# Mutations in a 70-residue minibinder against a DUF6310 domain-containing protein

The target was a DUF6310 domain-containing protein from Cystobacterineae.

Target sequence: MQRETNPAPERSGSTRGPSAPLATEHRRPECDPVPVPHRGGDDAHNQCADRFPPNRYPGKDVLVHGKRIDALHVGKRVLWEIKTDPFDTYSDFLQEQVAGNQVEELQSERTTATACGYDFVVGVSSAAHQAVLLALEPNLGLVVTGCKR

Starting binder sequence: QSSLERFLDPLYEHGRRVLAEGNPAKIRATLIDFYRARGYAAHSRQPVSEEHRREFERLVGALRERLAAA

In silico complex, binder last:
């Protein structure tokens, strides 16, 4: 595999044109993960977000290009969003409303994550939650964590 | 209008419809939905207008009152 280095000077002596892009092409400071304390989750949510991936920055969310994501996977470029909603206890009506709202937010987060070179995974507490979200958006990367409130 | 407010609007319309119908079983089920939605909203990072907050509490109150009268 050949790699292109740069950004060299515009008229760099890069003789091979073969890209060596992977190490340097994603040098966008806005995509650097910035650890920030967990916000908006209770203890059960935050413990799940720290343990299940596992989280590179225990106790912390990460900011990536202005998006607050629950966890960055240890040793991997994978961003995790953790949902601990007791979805399987909801009425059909509430499941539809919650899942529709969640898909909108998750799609926005996934778009940002992938634009910054991360994979994006959503962890949910139950198979029912996974099934409804996948029915709405088949391209979401979803896993069942089993984390309970 | 935030994403959470867009989630709440259909819930409020549903609550108003159930109150108009007056079916006690639907009133009970809808009140449970409102309590579940409160829990969901508490973990949201989205803003909610004072108008949406007041309407939530008004509908919960109306649902509770109708159920207690049954």
């Amino acid at each position: 595999m050949q790699r292109e280095t740069n950004p060299a000077p515009e008229r760099s002596g890069s003789t091979r044109g073969p890209s060596a892009p992977l190490a340097t092409e994603h040098r966008r400071p806005e995509c650097d993960p910035v650890p920030v304390p967990h916000r908006g989750g209770d203890d059960a949510h935050n413990q799940c977000a720290d343990r299940f991936p596992p989280n590179r920055y225990p106790g912390k969310d990460v900011l990536v290009h202005g998006k607050r994501i629950d966890a960055l996977h240890v040793g991997k470029r994978v961003l995790w969003e953790i949902k601990t909603d007791p979805f399987d206890t909801y009425s059909d009506f509430l499941q539809e409303q919650v899942a529709g709202n969640q898909v909108e937010e998750l799609q926005s987060e996934r778009t940002t994550a992938t634009a910054c070179g991360y994979d994006f995974v959503v962890g949910v507490s139950s198979a029912a939650h996974q099934a409804v979200l996948l029915a709405l958006e088949p391209n979401l990367g979803l896993v069942v964590t089993g984390c309970k409130r | 209008q935030s994403s959470l407010e867009r989630f709440l609007d259909p819930l409020y319309e549903h609550g108003r419809r159930v109150l108009a119908e007056g079916n006690p079983a639907k009133i009970r089920a809808t009140l449970i939905d409102f309590y579940r939605a409160r829990g969901y909203a508490a973990h949201s990072r989205q803003p909610v207008s004072e108008e949406h907050r007041r309407e939530f509490e008004r509908l919960v109150g109306a649902l509770r009152e109708r159920l207690a009268a049954a």

All structures and mutation effects described here were inferred from computational predictions, not measured.

## 1. Histidine at binder position 6

The first candidate had histidine in place of Arg6, a residue of the binder's first helix that formed a salt bridge with target Glu104. Against the starting design, which served as the initial reference, the mutation was a predicted setback. His6 made no stable target contact, although binder Tyr40 gained packing against target Asp85. Histidine is shorter than arginine and mostly uncharged, but this candidate alone could not show whether the missing bridge caused the decline.

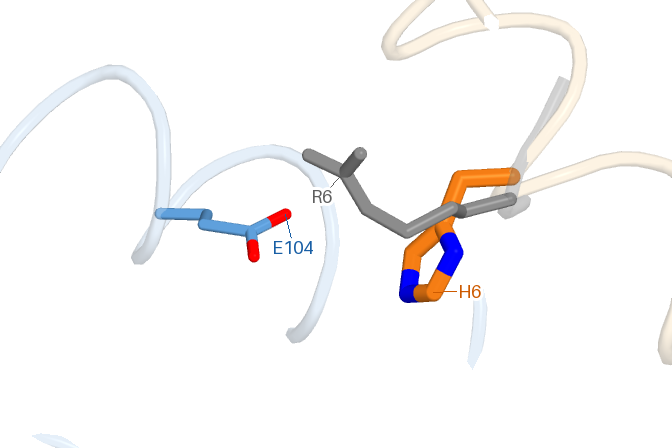
Histidine in place of binder Arg6 near target Glu104, with the old side chain in gray, the new one in orange and the target in blue. Only one of the repeated predictions is pictured each time, with dashes for its possible hydrogen bonds; only those that persist from model to model count as bonds in the text.

## 2. Asparagine at binder position 6

This candidate had asparagine in place of Arg6, the partner of target Glu104. With the reference as the baseline, predicted affinity stayed about level, and arginine was retained. Asn6 also lacked a lasting target contact. The salt bridge therefore seemed dispensable, and the contacts did not explain why histidine had fared worse.

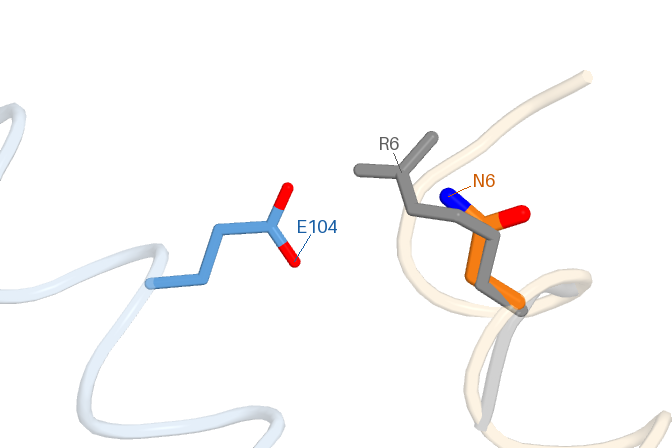
Asparagine in place of binder Arg6, shown with target Glu104.

## 3. Phenylalanine at binder position 11

Phenylalanine was introduced in place of Leu11, which only grazed target Phe93 from the first helix. The change was roughly neutral for predicted binding and was not kept. Phe11 packed against target Phe93, Leu94 and Gln97, and binder Pro10 also reached Phe93. The site evidently had room for a larger nonpolar group, but more contact brought no clear benefit.

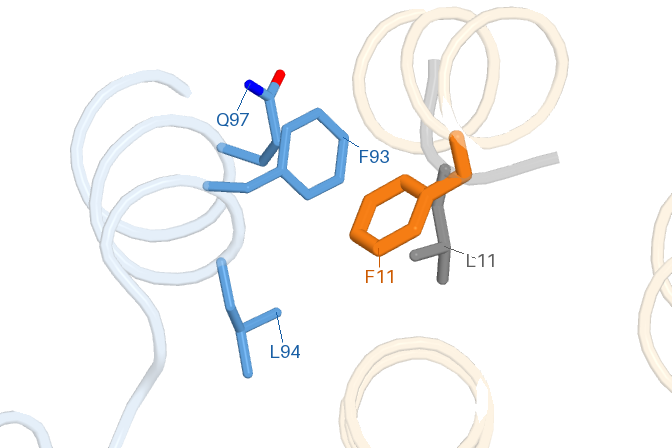
Phenylalanine in place of binder Leu11, shown with target Phe93, Leu94 and Gln97.

## 4. Glutamine at binder position 11

The next candidate had glutamine in place of Leu11, at the margin of target Phe93. Taken on its own, the mutation appeared to disfavor modelled binding strongly, and it was discarded. The binder could not be placed reliably on the target. Since leucine and phenylalanine were both tolerated, the position probably needed a hydrophobic side chain, whether to face the target or to support the binder's own fold.

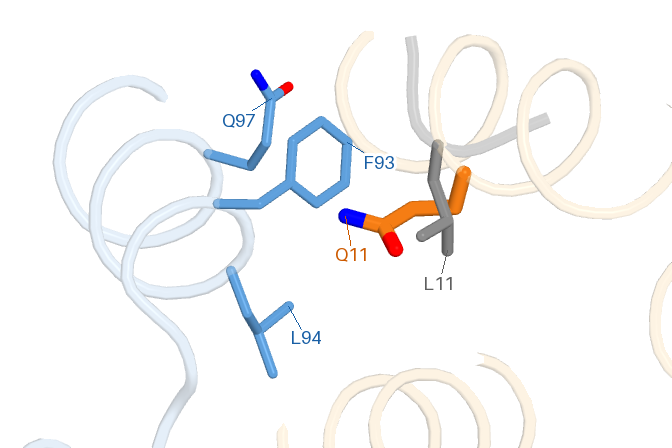
Glutamine in place of binder Leu11, shown with target Phe93, Leu94 and Gln97.

## 5. Isoleucine at binder position 14

Farther along the first helix, isoleucine was tested in place of His14, which rested against target Phe93. In the model, this left the binder worse at binding the target, so the reference stood. Ile14 still packed on Phe93, while binder Leu11 and Tyr40 gained packing with target Phe93 and Asp85, respectively. These contacts did not account for the loss.

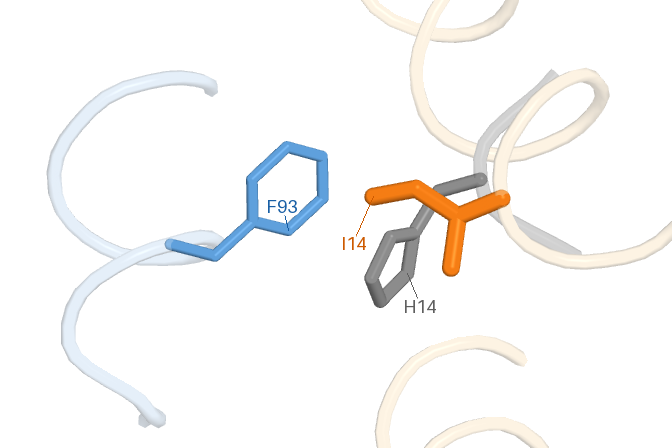
Isoleucine in place of binder His14, shown with target Phe93.

## 6. Aspartate at binder position 39

This candidate had aspartate in place of Gly39, a second-helix residue with no persistent target contact. Introduced into the binder, the mutation improved predicted affinity, and the candidate became the reference. Asp39 formed a salt bridge with Arg149 in a target loop. The gain plausibly came from offering that positive side chain a carboxylate where glycine had offered nothing.

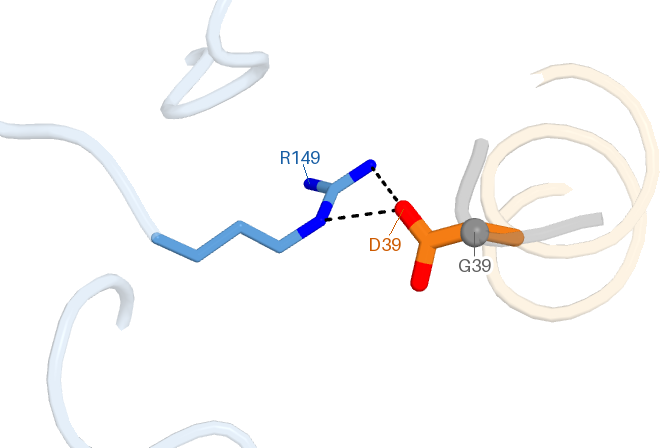
Aspartate in place of binder Gly39, shown with target Arg149.

## 7. Leucine at binder position 7 and threonine at 40

Two mutations were combined: leucine in place of Phe7 and threonine in place of Tyr40. Phe7 had packed against target Leu94, Gln97, Val98 and Asn101. Tyr40 had lain against target Val98, Asn101 and Gln102 and hydrogen-bonded to Asn101. The pair was a large predicted setback and was dropped.

Leu7 kept all of phenylalanine's partners except Leu94, whereas Thr40 merely brushed target Tyr90. Binder Ser3 lost hydrogen bonds to target Asn101 and Glu104, and the bridge from binder Asp39 to target Arg149 disappeared. The smaller side chains probably covered the target helix poorly, although their separate effects were unresolved.

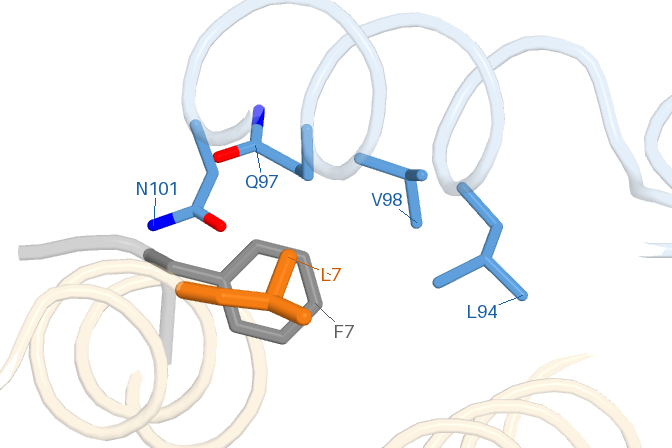
Leucine in place of binder Phe7, shown with target Leu94, Gln97, Val98 and Asn101.

## 8. Aspartate at binder position 3 and asparagine at 33

This candidate had aspartate in place of Ser3 and asparagine in place of Asp33. Ser3, early in the first helix, had hydrogen-bonded to target Asn101 and Glu104, and Asp33, in the second, to target Ser91. Relative to the reference, the mutations sharply lowered predicted affinity, and neither was kept. No dependable bound arrangement emerged. Asp3 may have repelled Glu104, or neutral Asn33 may have been a weaker partner for Ser91, but neither was tested alone.

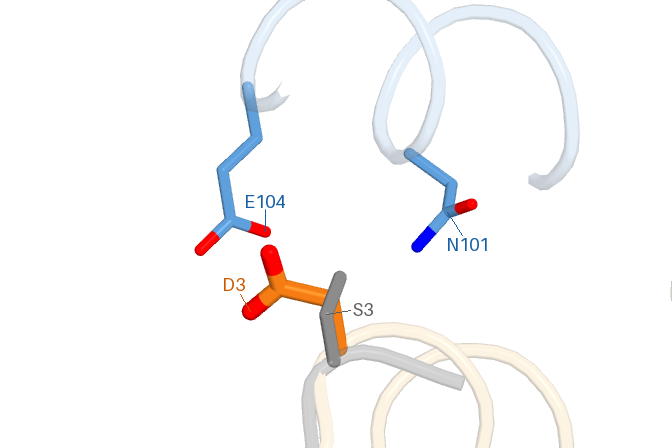
Aspartate in place of binder Ser3, with the variant overlaid on the earlier design's pose beside target Asn101 and Glu104.

## 9. Serine at binder position 39

Serine was tested in place of Asp39, which paired with target Arg149. The change hurt predicted binding, so aspartate stayed. Ser39 made only glancing contact with Arg149, and a hydrogen bond gained between binder Arg45 and the backbone of target Arg39 did not compensate. Together with the glycine comparison, this suggested that the negative charge was what made aspartate useful.

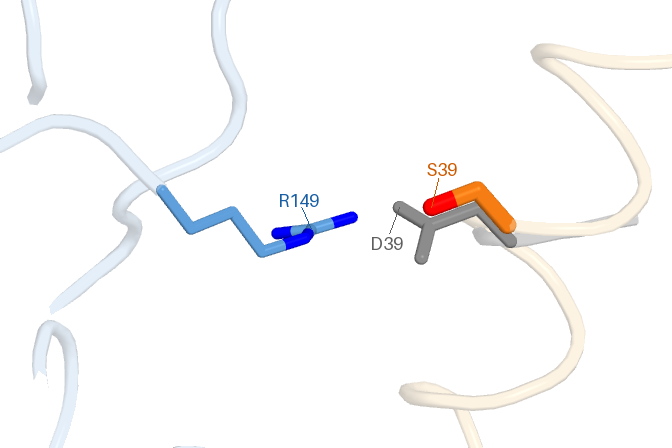
Serine in place of binder Asp39, shown with target Arg149.

## 10. Serine at binder position 43

This candidate had serine in place of His43, which packed against target Arg149 from the second helix. By itself, the mutation appeared neutral for computed binding and was not adopted. Ser43 lightly touched target Gly40 and Asp85, and binder Asp39 lost its bridge to Arg149. That this loss carried no clear cost suggested that aspartate's benefit did not rest wholly on one fixed pairing.

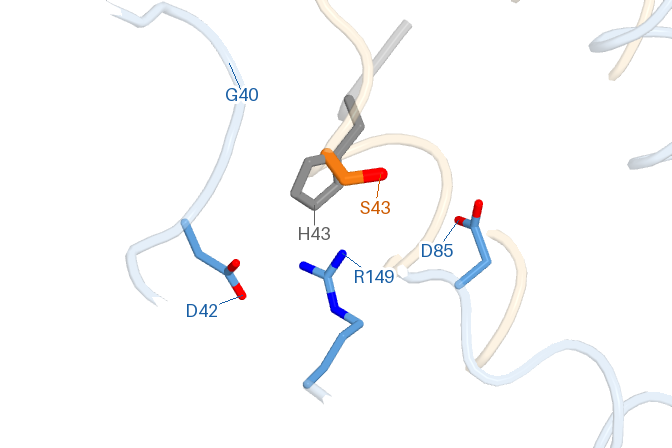
Serine in place of binder His43, shown with target Gly40, Asp42, Asp85 and Arg149.

## 11. Leucine at binder position 40 and lysine at 43

The candidate combined leucine in place of Tyr40 with lysine in place of His43. The tyrosine had contacted target Val98, Asn101 and Gln102, and the histidine target Arg149. In the model, the pair left the binder far worse at binding, and the reference was unchanged.

Leu40 only skimmed target Asp85, Tyr90 and Val98 and had no hydroxyl to offer Asn101. Lys43 put a positive charge near Arg149, whose bridge to binder Asp39 was lost. Reduced packing and charge repulsion could each have contributed.

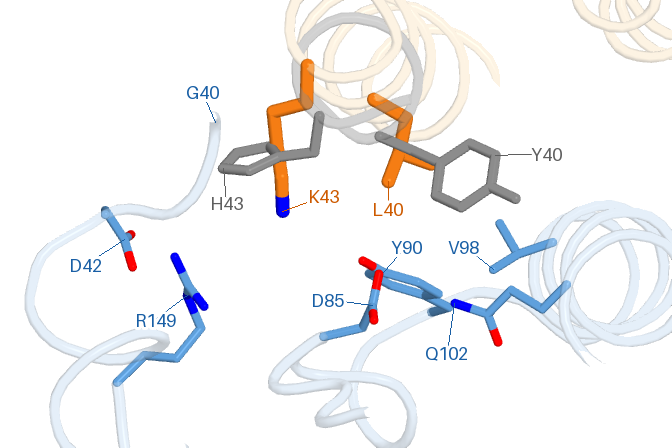
Leucine and lysine in place of binder Tyr40 and His43, shown with target Gly40, Asp42, Asp85, Tyr90, Val98, Gln102 and Arg149.

## 12. Leucine at binder position 36 and tyrosine at 39

This candidate had leucine in place of Arg36, which packed on target Tyr90 and Leu94, and tyrosine in place of Asp39, the partner of target Arg149. Introduced together, these second-helix mutations severely compromised predicted affinity and were rejected. The model found no trustworthy placement for the binder. Losing aspartate's charge probably contributed, as it had with serine, but the roles of tyrosine's bulk and of Leu36 remained unknown.

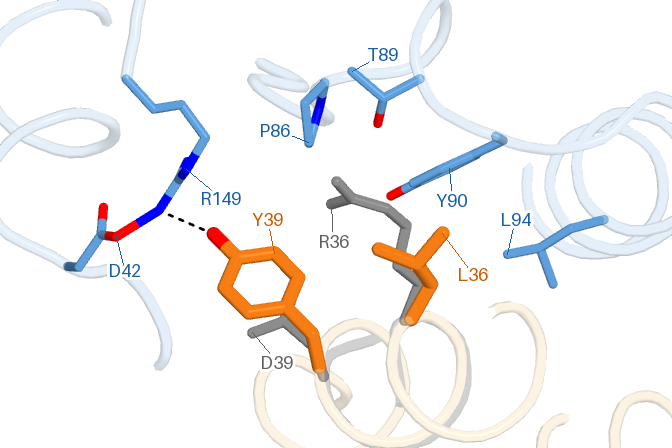
Leucine and tyrosine in place of binder Arg36 and Asp39, shown with target Asp42, Pro86, Thr89, Tyr90, Leu94 and Arg149.

## 13. Tryptophan at binder position 10

Tryptophan was introduced in place of Pro10, which lay against target Gln97 from within the first helix. The mutation was likely a setback for modelled binding and was not retained. Trp10 scarcely reached Gln97. Binder Ser3 lost hydrogen bonds to target Asn101 and Glu104, and binder Tyr40 stopped packing on Asn101. Binder Arg36 and Arg45 gained contacts with target Thr89 and Arg39, respectively. The large ring may have been unable to settle against Gln97.

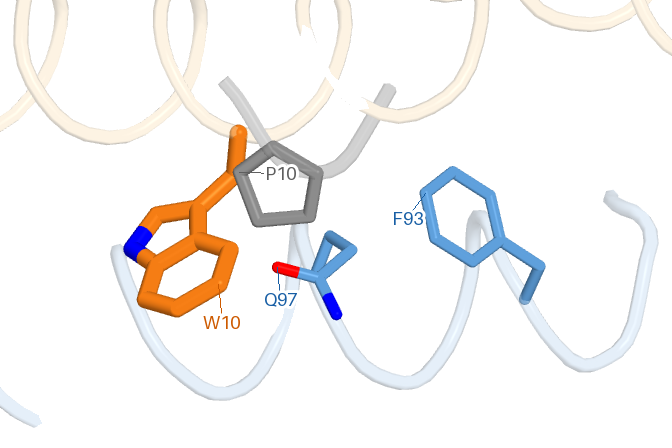
Tryptophan in place of binder Pro10, shown with target Phe93 and Gln97.

## 14. Valine at binder position 10

The next candidate had valine in place of Pro10, opposite target Gln97. Compared with the reference, it raised predicted affinity and was carried forward as the new reference. Val10 preserved the packing on Gln97. The same Ser3 and Tyr40 contacts were lost as with tryptophan, so those losses did not distinguish the outcomes. Valine may have helped by remaining compact while restoring the backbone hydrogen-bond donor that proline lacks.

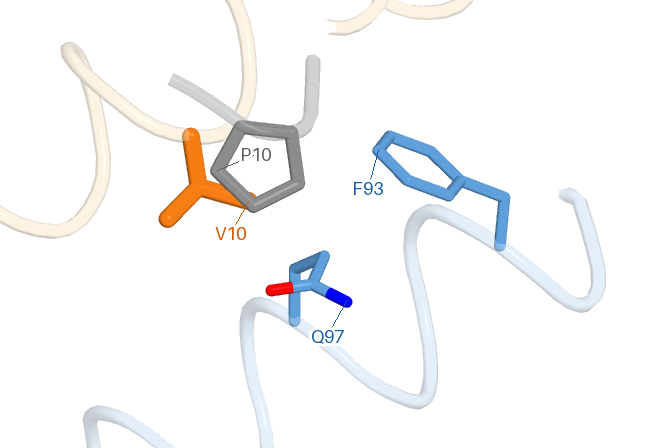
Valine in place of binder Pro10, shown with target Phe93 and Gln97.

## 15. Threonine at binder position 10

Threonine was tested in place of Val10, which packed on target Gln97. The change was about neutral for predicted binding, and valine was kept. Thr10 made the same contact. Because the two residues share a branched shape but differ in polarity, size appeared to matter more here than hydrophobicity.

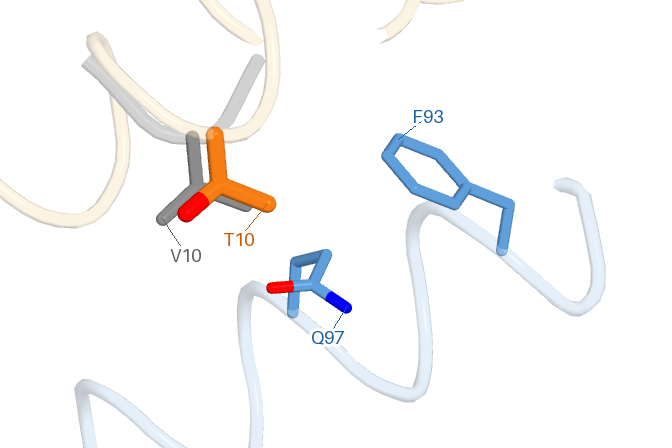
Threonine in place of binder Val10, shown with target Phe93 and Gln97.

## 16. Isoleucine at binder position 6 and valine at 37

This candidate had isoleucine in place of Arg6, which paired with target Glu104, and valine in place of Ala37, which grazed target Leu94 from the second helix. Taken together, the mutations appeared to disfavor computed binding heavily, and both were discarded. Ile6 had no regular target partner, Val37 packed on Leu94, and binder Arg36 gained a hydrogen bond to target Thr89. Given asparagine's neutral result, the missing bridge seemed an insufficient explanation. Crowding by Val37 was possible but unconfirmed.

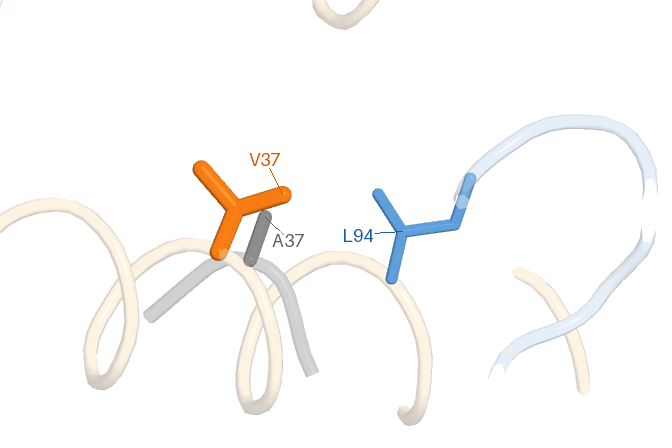
Valine in place of binder Ala37, shown with target Leu94.

## 17. Lysine at binder position 14 and glutamine at 36

The candidate combined lysine in place of His14 with glutamine in place of Arg36. His14 had packed on target Phe93. Arg36 had packed on target Thr89, Tyr90 and Leu94 and hydrogen-bonded to the Thr89 backbone. In the model, the pair left the binder better at binding, and this candidate became the reference.

Lys14 remained against Phe93, while Gln36 hydrogen-bonded to Thr89 and still packed on Tyr90 and Leu94. Binder Ser3 regained its hydrogen bonds to target Asn101 and Glu104, and binder Tyr40 packed on target Asp85. Lysine's flexible chain may have suited the aromatic ring, and the shorter glutamine the target surface around Thr89, but neither mutation could be credited individually.

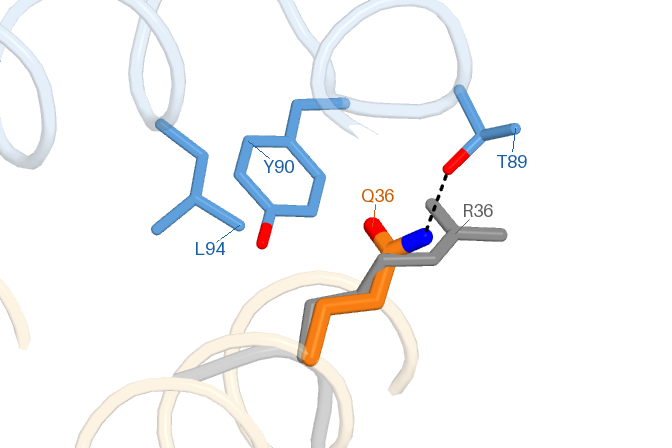
Glutamine in place of binder Arg36, shown with target Thr89, Tyr90 and Leu94.

## 18. Serine at binder position 43

Serine was again tested in place of His43, which now both packed against and hydrogen-bonded to target Arg149. Introduced into this reference, it roughly conserved predicted affinity, and histidine was retained. As before, Ser43 just reached target Gly40 and Asp85, and binder Asp39 lost its bridge to Arg149. Histidine thus seemed replaceable in both backgrounds, although it may have helped to position Arg149.

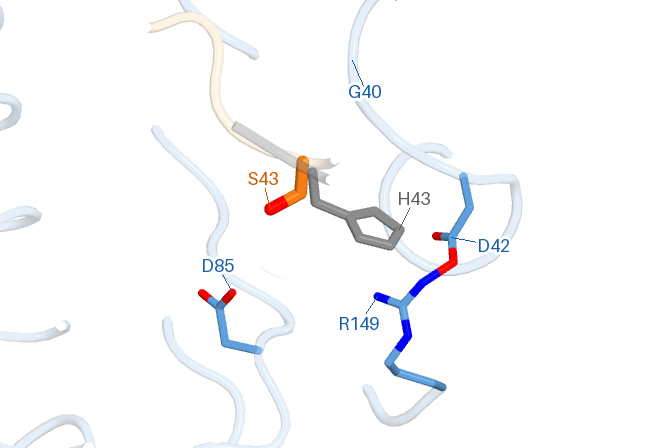
Serine in place of binder His43, shown with target Gly40, Asp42, Asp85 and Arg149.

## Final design and target preferences

The best design was candidate 17, with valine in place of Pro10, lysine in place of His14, glutamine in place of Arg36 and aspartate in place of Gly39. It was predicted to bind far better than the starting design, with a confidently modelled interface.

Final binder sequence: QSSLERFLDVLYEKGRRVLAEGNPAKIRATLIDFYQARDYAAHSRQPVSEEHRREFERLVGALRERLAAA

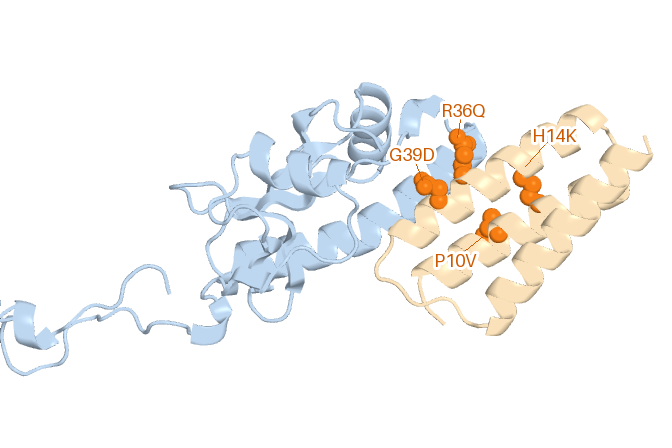
The final complex, with the target in pale blue, the binder in pale orange and side chains that differ from the start as orange spheres.

The predictions favored covering the target's helical surface from Phe93 to Gln102 with aromatic binder residues, Phe7 and Tyr40, though each was replaced only alongside another mutation. They also favored a compact valine or threonine at binder position 10, against target Gln97, and a hydrophobic residue at 11. Lys14 on target Phe93 and Gln36 at target Thr89, Tyr90 and Leu94 were supported as a pair.

Among polar positions, the clearest preference was for aspartate at binder position 39, near target Arg149. Binder Ser3 and Asp33 supplied hydrogen bonds to target Asn101, Glu104 and Ser91. Binder Arg45, which was never varied, bridged target Asp61 and Asp70. Binder Arg6 could give way to asparagine, and His43 to serine, at little predicted cost.

The predictions argued against histidine at binder position 6, tryptophan at 10, glutamine at 11, isoleucine at 14 and serine at 39. Evidence from paired mutations also cautioned against shrinking the aromatic residues, enlarging binder Ala37, or placing like charges beside target Glu104 or Arg149. Additional contacts alone did not reliably improve predicted binding.